# Fitting a nanobody to a MerR family regulator

The surface covered by this nanobody belonged to a MerR family transcriptional regulator from Advenella. It took in a stretch near the N-terminus bearing a tryptophan, a helix rich in charged side chains, and a neighboring hydrophobic patch. All structures and binding changes described here were computed from modelled complexes, not measured.

Target sequence: MSVQITETIWLNQDEVCSLQHVAAVSGLSEADIMDLVETGVLSPVSEQTDSGMFYSECIVVARKARRLRDDFDLNADAVALVLNLLRRVDALESELQALQPAARRSRQPK

Starting nanobody: QVQLQESGGGLVQAGGSLRLSCAASGRTDSIYDMGWFRQAPGTEREFVAAINWSSGSAYYADSVKGRFTISIDKAKNTVYLQMNSLKPEDTAVYYCAAEVLTGILDAENYWGQGTQVTVSS

Predicted structure:
Amino acid sequence: MSVQITETIWLNQDEVCSLQHVAAVSGLSEADIMDLVETGVLSPVSEQTDSGMFYSECIVVARKARRLRDDFDLNADAVALVLNLLRRVDALESELQALQPAARRSRQPK
Amino acid sequence: QVQLQESGGGLVQAGGSLRLSCAASGRTDSIYDMGWFRQAPGTEREFVAAINWSSGSAYYADSVKGRFTISIDKAKNTVYLQMNSLKPEDTAVYYCAAEVLTGILDAENYWGQGTQVTVSS
Repeated sequence: MSVQITETIWLNQDEVCSLQHVAAVSGLSEADIMDLVETGVLSPVSEQTDSGMFYSECIVVARKARRLRDDFDLNADAVALVLNLLRRVDALESELQALQPAARRSRQPK
Repeated sequence: QVQLQESGGGLVQAGGSLRLSCAASGRTDSIYDMGWFRQAPGTEREFVAAINWSSGSAYYADSVKGRFTISIDKAKNTVYLQMNSLKPEDTAVYYCAAEVLTGILDAENYWGQGTQVTVSS
């Protein structure tokens, strides 16, 4: 199971949204969003278009990208590296949790 | 644990102005951005404007650029939305939102209960 970004705070509740919308609600320019596409941090819904539609979950990732750039003064390549590594960590943690039947303590949400 | 309380909504004629306020309380020291969304009956909630708490950098939906201005008063943990040149299309419930950091890259989001803005023609 992939670890999906579940923060949906700045969405208009549409499942997909335009490049212009992603940029507006993320506080980034359209060029910034396209840089994230070029580095593989974001992917449009259709791979055949550079400025197509995006899943609304991309807004969460784009907002993380803006925080990294602004708070840590990172260039675009460094932002992409950090976000891609975090995606791999999240994916590996989900895969590990799926292999560990109830090994974790946890607290059951009840 | 942040509570948001909006105020300032009301009835105004087209061309008029209103100023909305949103006061944040609780654990406000990790607020990153605050902003406004709105929802008219029969539509989905839409982004209006937001501002970064530390830098004061603001950003707006195209539909309100040039007419609305967002600002902050850090001492009062309050964000303001000055709405000028109001149109009937601006009629909606306006919701305050806060993005609150919970880790280096993680955030939780909080909403107010909304304040009605009605613009009559």

At the start, the binder's framework lay against target Ile9, Trp10, Ala24 and Val25. Its CDR1 and CDR3 loops formed salt bridges along the helix carrying target Arg63, Lys64, Arg66 and Arg67, and CDR3 reached on to target Leu68, Phe72 and Leu86. Each mutant was made from the running best, initially this nanobody.

## The tryptophan and the charged helix

Leucine in place of Gly35 in CDR1, together with tyrosine in place of Leu105 in CDR3, made predicted binding stronger. Leu35 packed against target Trp10, which glycine had only grazed. Tyr105 kept the backbone hydrogen bond to target Arg67 and the contact with Leu68. It left target Leu86 but spread across Arg67, Asp71 and Phe72, hydrogen bonding to Asp71. Fuller packing at either site could have helped, and both mutations were carried forward.

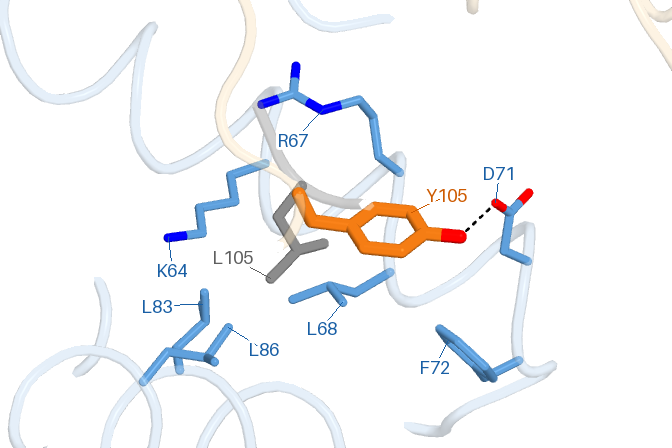
Tyrosine (orange) in place of binder Leu105 (gray), with target residues including Arg67, Leu68, Asp71 and Phe72 in blue. Throughout, dashed lines are the polar contacts of just the one model drawn; the text goes by what most predictions agree on, which may be fewer bonds.

For tyrosine in place of Leu35, the model expected binding to fall. The side chain traded packing on target Trp10 for packing and a hydrogen bond with target Arg63, which lost its salt bridge to binder Asp33. The larger, polar ring probably disturbed more than it added, so leucine stayed.

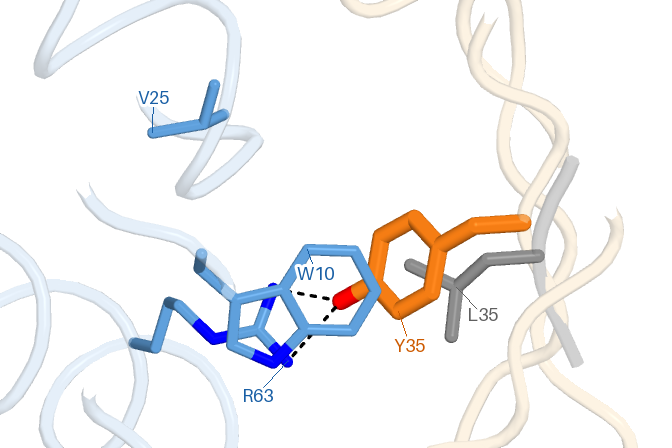
Tyrosine in place of binder Leu35, with target Trp10, Val25 and Arg63.

In simulations of the complex, the mutant with glutamine in place of Glu99 and valine in place of Ile104 was predicted to bind far less favorably than the running best. In CDR3, Glu99 had formed salt bridges with target Arg63 and Arg67, while Ile104 had rested on target Leu86. The mutant could not be placed reliably, leaving its contacts unknown, and this pair alone could not show which mutation was responsible.

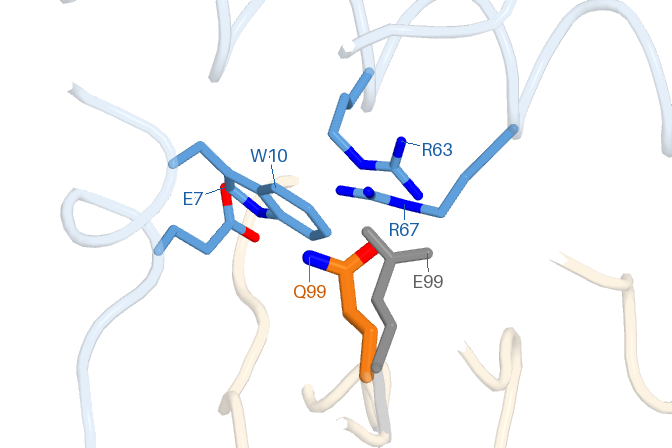
Glutamine in place of binder Glu99, laid onto the earlier design's pose beside target Glu7, Trp10, Arg63 and Arg67.

Phenylalanine in place of Glu99 sent predicted binding far down against the running best. Again no trustworthy arrangement emerged. An uncharged ring cannot form salt bridges, so it plausibly left target Arg63 and Arg67 short of a countercharge.

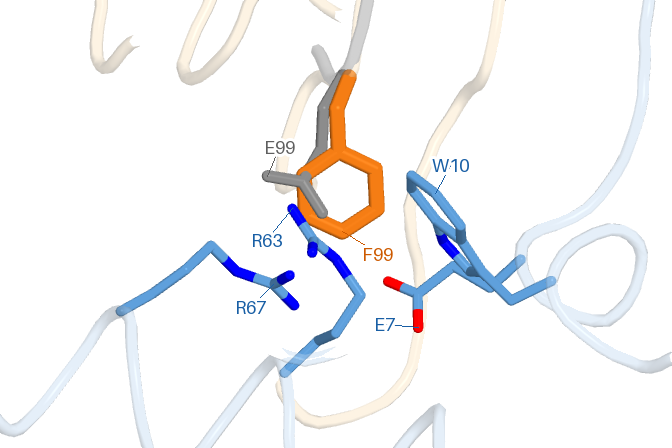
Phenylalanine in place of binder Glu99, overlaid on the earlier pose with target Trp10, Arg63 and Arg67.

Given tyrosine in place of Glu99, the binder was expected to bind much worse. The ring leaned on target Arg63, but the salt bridges vanished and the binder shifted, costing its Tyr105 the backbone hydrogen bond to target Arg67. New contacts elsewhere apparently could not make up for the missing charge.

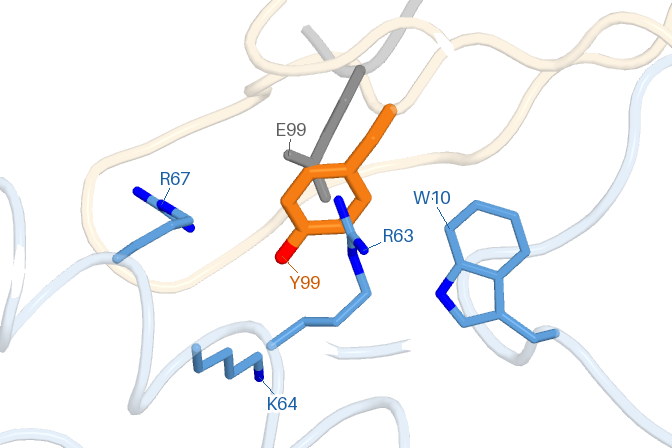
Tyrosine in place of binder Glu99, with target Trp10, Arg63, Lys64 and Arg67.

## Around target Asp71 and Lys64

Relative to the running best, leucine in place of Tyr105 with asparagine in place of Glu108 made the modelled interaction neither stronger nor weaker. Leu105 gave up target Asp71 and returned to Leu86, while binder Ile104 took over target Phe72 in a shifted pose. Binder position 108 had little contact before or after. The loop seemed able to cover this patch in either arrangement, which cautioned against crediting the earlier gain to Tyr105 alone. Neither mutation was kept.

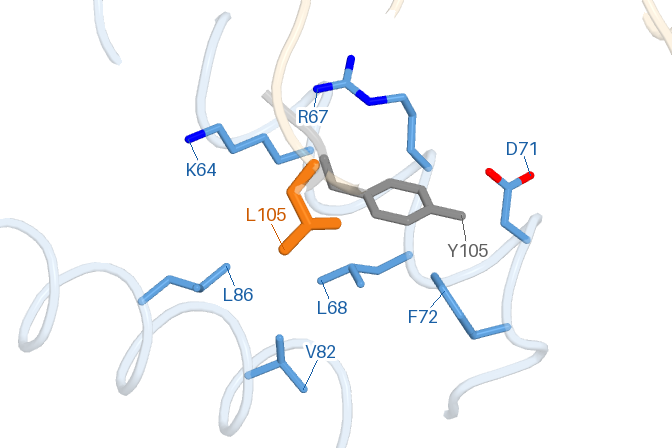
Leucine in place of binder Tyr105, with target Arg67, Leu68, Phe72 and Leu86.

Arginine in place of Tyr32 in CDR1, with glutamine in place of Ala107 in CDR3, made predicted binding much weaker. Tyr32 had packed against target Arg67 and Asp71, hydrogen bonding to the former's backbone and to the latter. Arg32 still touched target Arg67 but exchanged the rest for a salt bridge with Asp71. Gln107 hydrogen bonded to target Arg67 and lost alanine's packing and backbone bond with Glu7. The new polar contacts seemed worth less than those displaced, though either site could have been at fault.

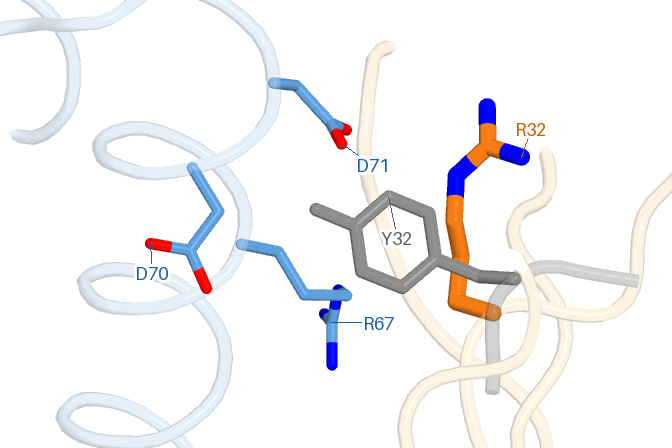
Arginine in place of binder Tyr32, with target Arg67, Asp70 and Asp71.

For glutamate in place of Tyr32 and tryptophan in place of Tyr59, the model expected binding to drop. Glu32 lost tyrosine's hydrogen bonds and set a negative charge beside target Asp71, a likely source of repulsion. In CDR2, Trp59 preserved packing on target Ser26, Gly27 and Arg66 but hydrogen bonded to the Ala24 backbone instead of Arg63. The pose also moved, loosening binder Tyr105 from target Arg67.

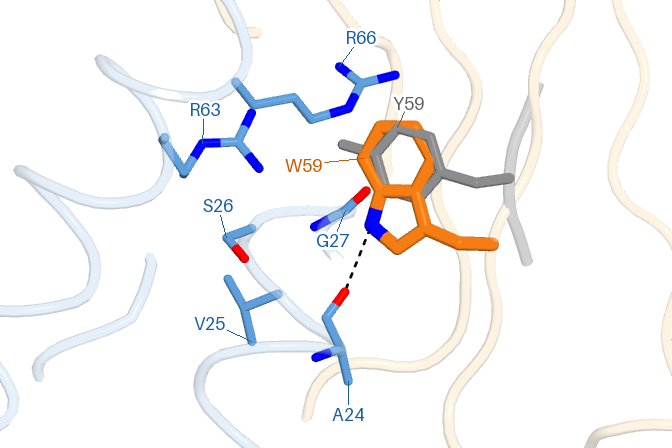
Tryptophan in place of binder Tyr59, with target Ala24, Ser26, Gly27, Arg63 and Arg66.

In simulations, the mutant with phenylalanine in place of Leu101 and lysine in place of Tyr105 was predicted to bind less favorably than the running best. Phe101 made fuller contact with target Arg67, while Lys105 left tyrosine's site for salt bridges with target Asp90 and Glu93. As the binder shifted, its Tyr32 lost target Asp71 and its Asp106 lost target Lys64. The new charge pairs may have come at the expense of the surrounding network.

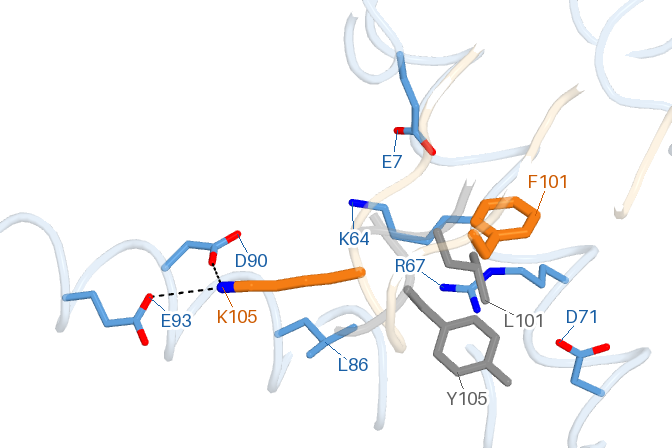
Lysine in place of binder Tyr105 and phenylalanine in place of Leu101, with target Arg67, Asp71, Asp90 and Glu93.

Glycine in place of Leu35, with proline in place of Asp106, brought computed binding down. Glycine gave up the packing on target Trp10, and proline removed CDR3's salt bridge to target Lys64. Binder Ile104 and Tyr105 also lost packing, perhaps because proline constrained the loop. Either mutation could explain the decline.

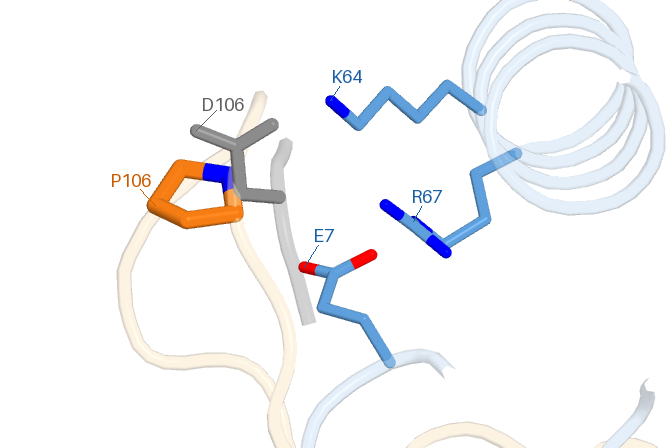
Proline in place of binder Asp106, with target Glu7, Lys64 and Arg67.

## CDR3 between the target's N-terminus and helices

Given phenylalanine in place of Ala107 and valine in place of Asn109, the binder was predicted to bind about the same. The backbone hydrogen bonds at these positions slid from target Glu7 and Ile5 to Thr6 and Gln4. Phe107 gained packing on target Arg67 as binder Glu99 lost it, and Val109 retained target Ile9. The shifted pose looked like an even trade, and the running best stayed unchanged.

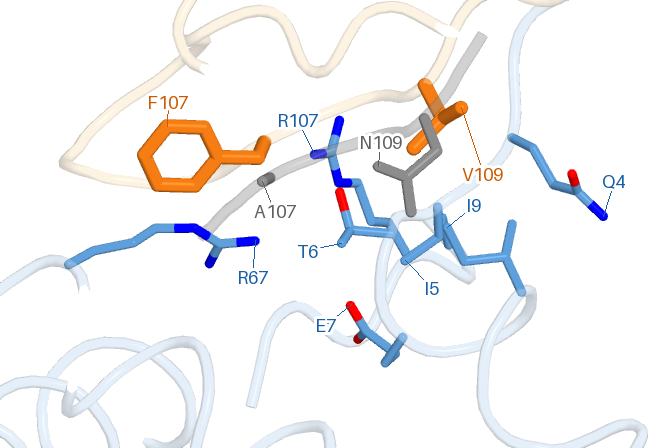
Valine in place of binder Asn109 and phenylalanine in place of Ala107, with target Gln4, Thr6, Ile9 and Arg67.

Relative to the running best, lysine in place of Glu99 made the predicted interaction far weaker. No dependable pose was found, but repulsion was a natural explanation, since a positive charge replaced the negative partner of target Arg63 and Arg67.

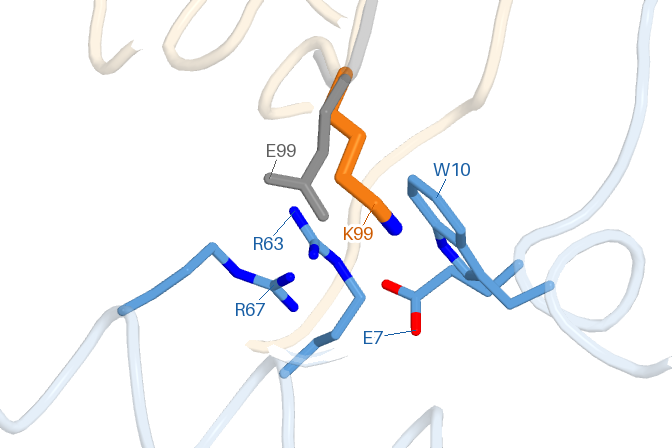
Lysine in place of binder Glu99, superimposed on the earlier pose with target Glu7, Arg63 and Arg67.

Valine in place of Ile104, on its own, made no appreciable difference to modelled binding and was not kept. The shorter side chain still reached target Leu86. This pointed to Gln99 as the problem in the earlier double mutant.

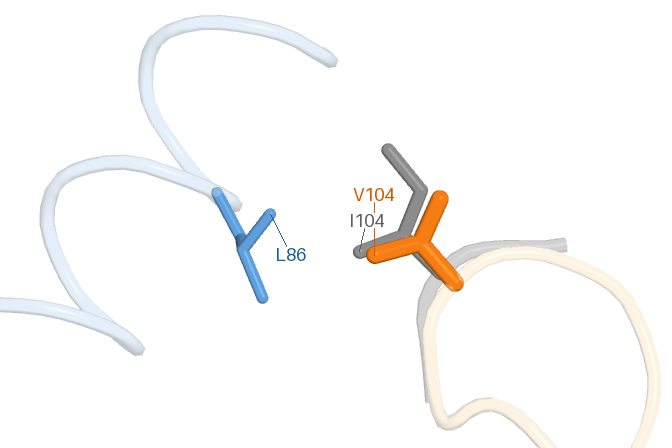
Valine in place of binder Ile104, with target Leu86.

For glutamine in place of Glu99 alone, the model expected binding to fall steeply. A hydrogen bond to target Arg63 replaced the salt bridges, the pose shifted, and binder Tyr32 lost target Asp71. Because glutamine has nearly glutamate's shape, this was the clearest sign that charge mattered here.

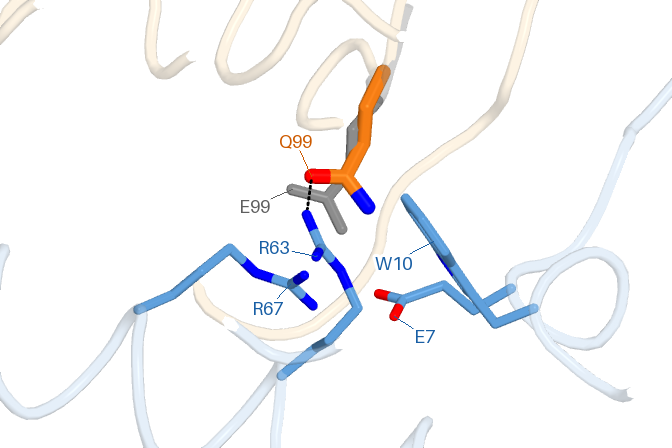
Glutamine in place of binder Glu99, with target Glu7, Trp10, Arg63 and Arg67.

In simulations, the mutant with isoleucine in place of Ala107 and serine in place of Asn109 was predicted to bind more favorably than the running best. Ile107 lost the backbone bond to target Glu7 but packed against both Glu7 and Arg67. Ser109 surrendered the backbone pairing with target Ile5 and the packing on Ile9. Binder Glu99 let go of target Arg67 while keeping its bridge to Arg63. Isoleucine's bulk may have helped, but the contacts did not clearly explain the gain. Both mutations were carried forward.

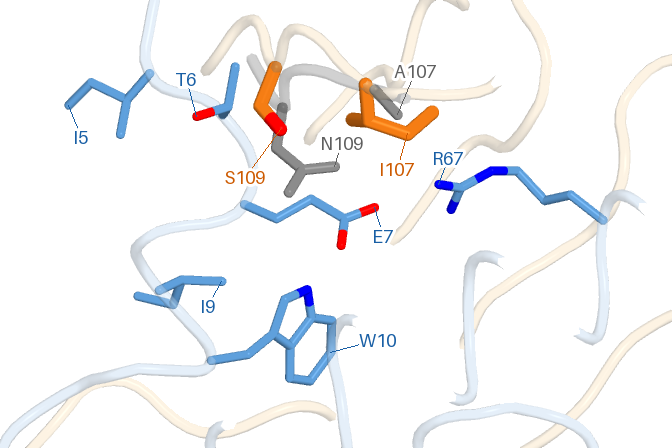
Serine in place of binder Asn109 and isoleucine in place of Ala107, with target Ile5, Glu7, Ile9 and Arg67.

Valine in place of Tyr110 took predicted binding down against the new running best. Tyrosine had only brushed target Ser2, and valine scarcely met Gln4, so direct contacts explained little. The cost may have been indirect, as binder Ile104 lost a newly acquired backbone hydrogen bond to target Lys64.

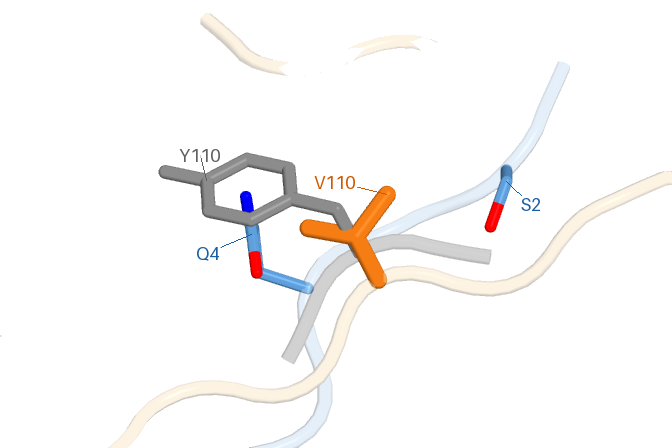
Valine in place of binder Tyr110, with target Ser2 and Gln4.

Given leucine in place of Ile104, the binder was expected to bind better. Leucine kept the backbone bond to target Lys64 and extended the packing from Leu86 to Val89 and Asp90, while binder Ile107 gained a backbone bond to target Thr6. Leucine is the same size as isoleucine but branches farther from the backbone, which probably suited this helix face. The mutation was kept.

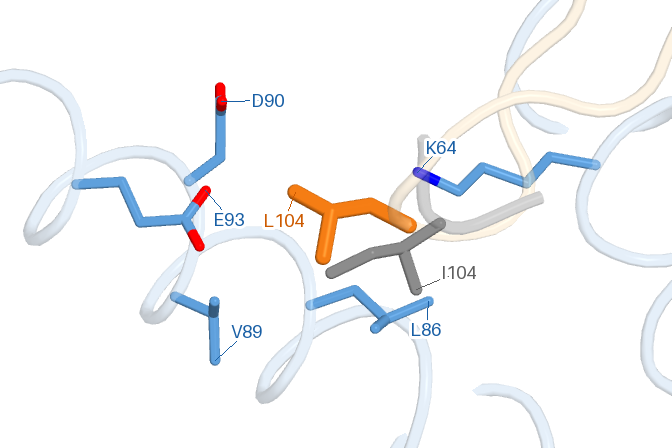
Leucine in place of binder Ile104, with target Lys64, Leu86, Val89 and Asp90.

## The whole interface

The best design overall carried Leu35, Leu104, Tyr105, Ile107 and Ser109. It was predicted to bind far better than the start, with a confidently modelled interface.

Final nanobody: QVQLQESGGGLVQAGGSLRLSCAASGRTDSIYDMLWFRQAPGTEREFVAAINWSSGSAYYADSVKGRFTISIDKAKNTVYLQMNSLKPEDTAVYYCAAEVLTGLYDIESYWGQGTQVTVSS

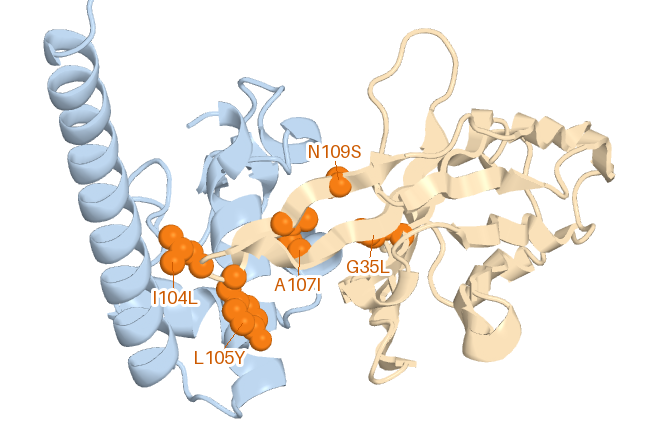
The final complex, with the target pale blue, the binder pale orange and side chains that differ from the start as orange spheres.

Above all, the predictions favored glutamate at binder position 99, facing target Arg63; the amide, aromatic and positive replacements all fared far worse. Around it they favored aliphatic packing: leucine at 35 near target Trp10, leucine at 104 against target Leu86 and Val89, and isoleucine at 107 against target Glu7 and Arg67, the last tested only alongside Ser109.

Binder Tyr32 and Tyr105 supplied both packing and hydrogen bonds at target Asp71, although leucine appeared workable at 105. Binder Tyr59 and Asp106 engaged target Arg63 and Lys64, while framework aromatics covered target Ile9, Trp10 and Val25. The predictions argued against tyrosine at binder position 35 and valine at 110 and, on the weaker evidence of paired mutations, against a charge at 32, lysine at 105 or proline at 106.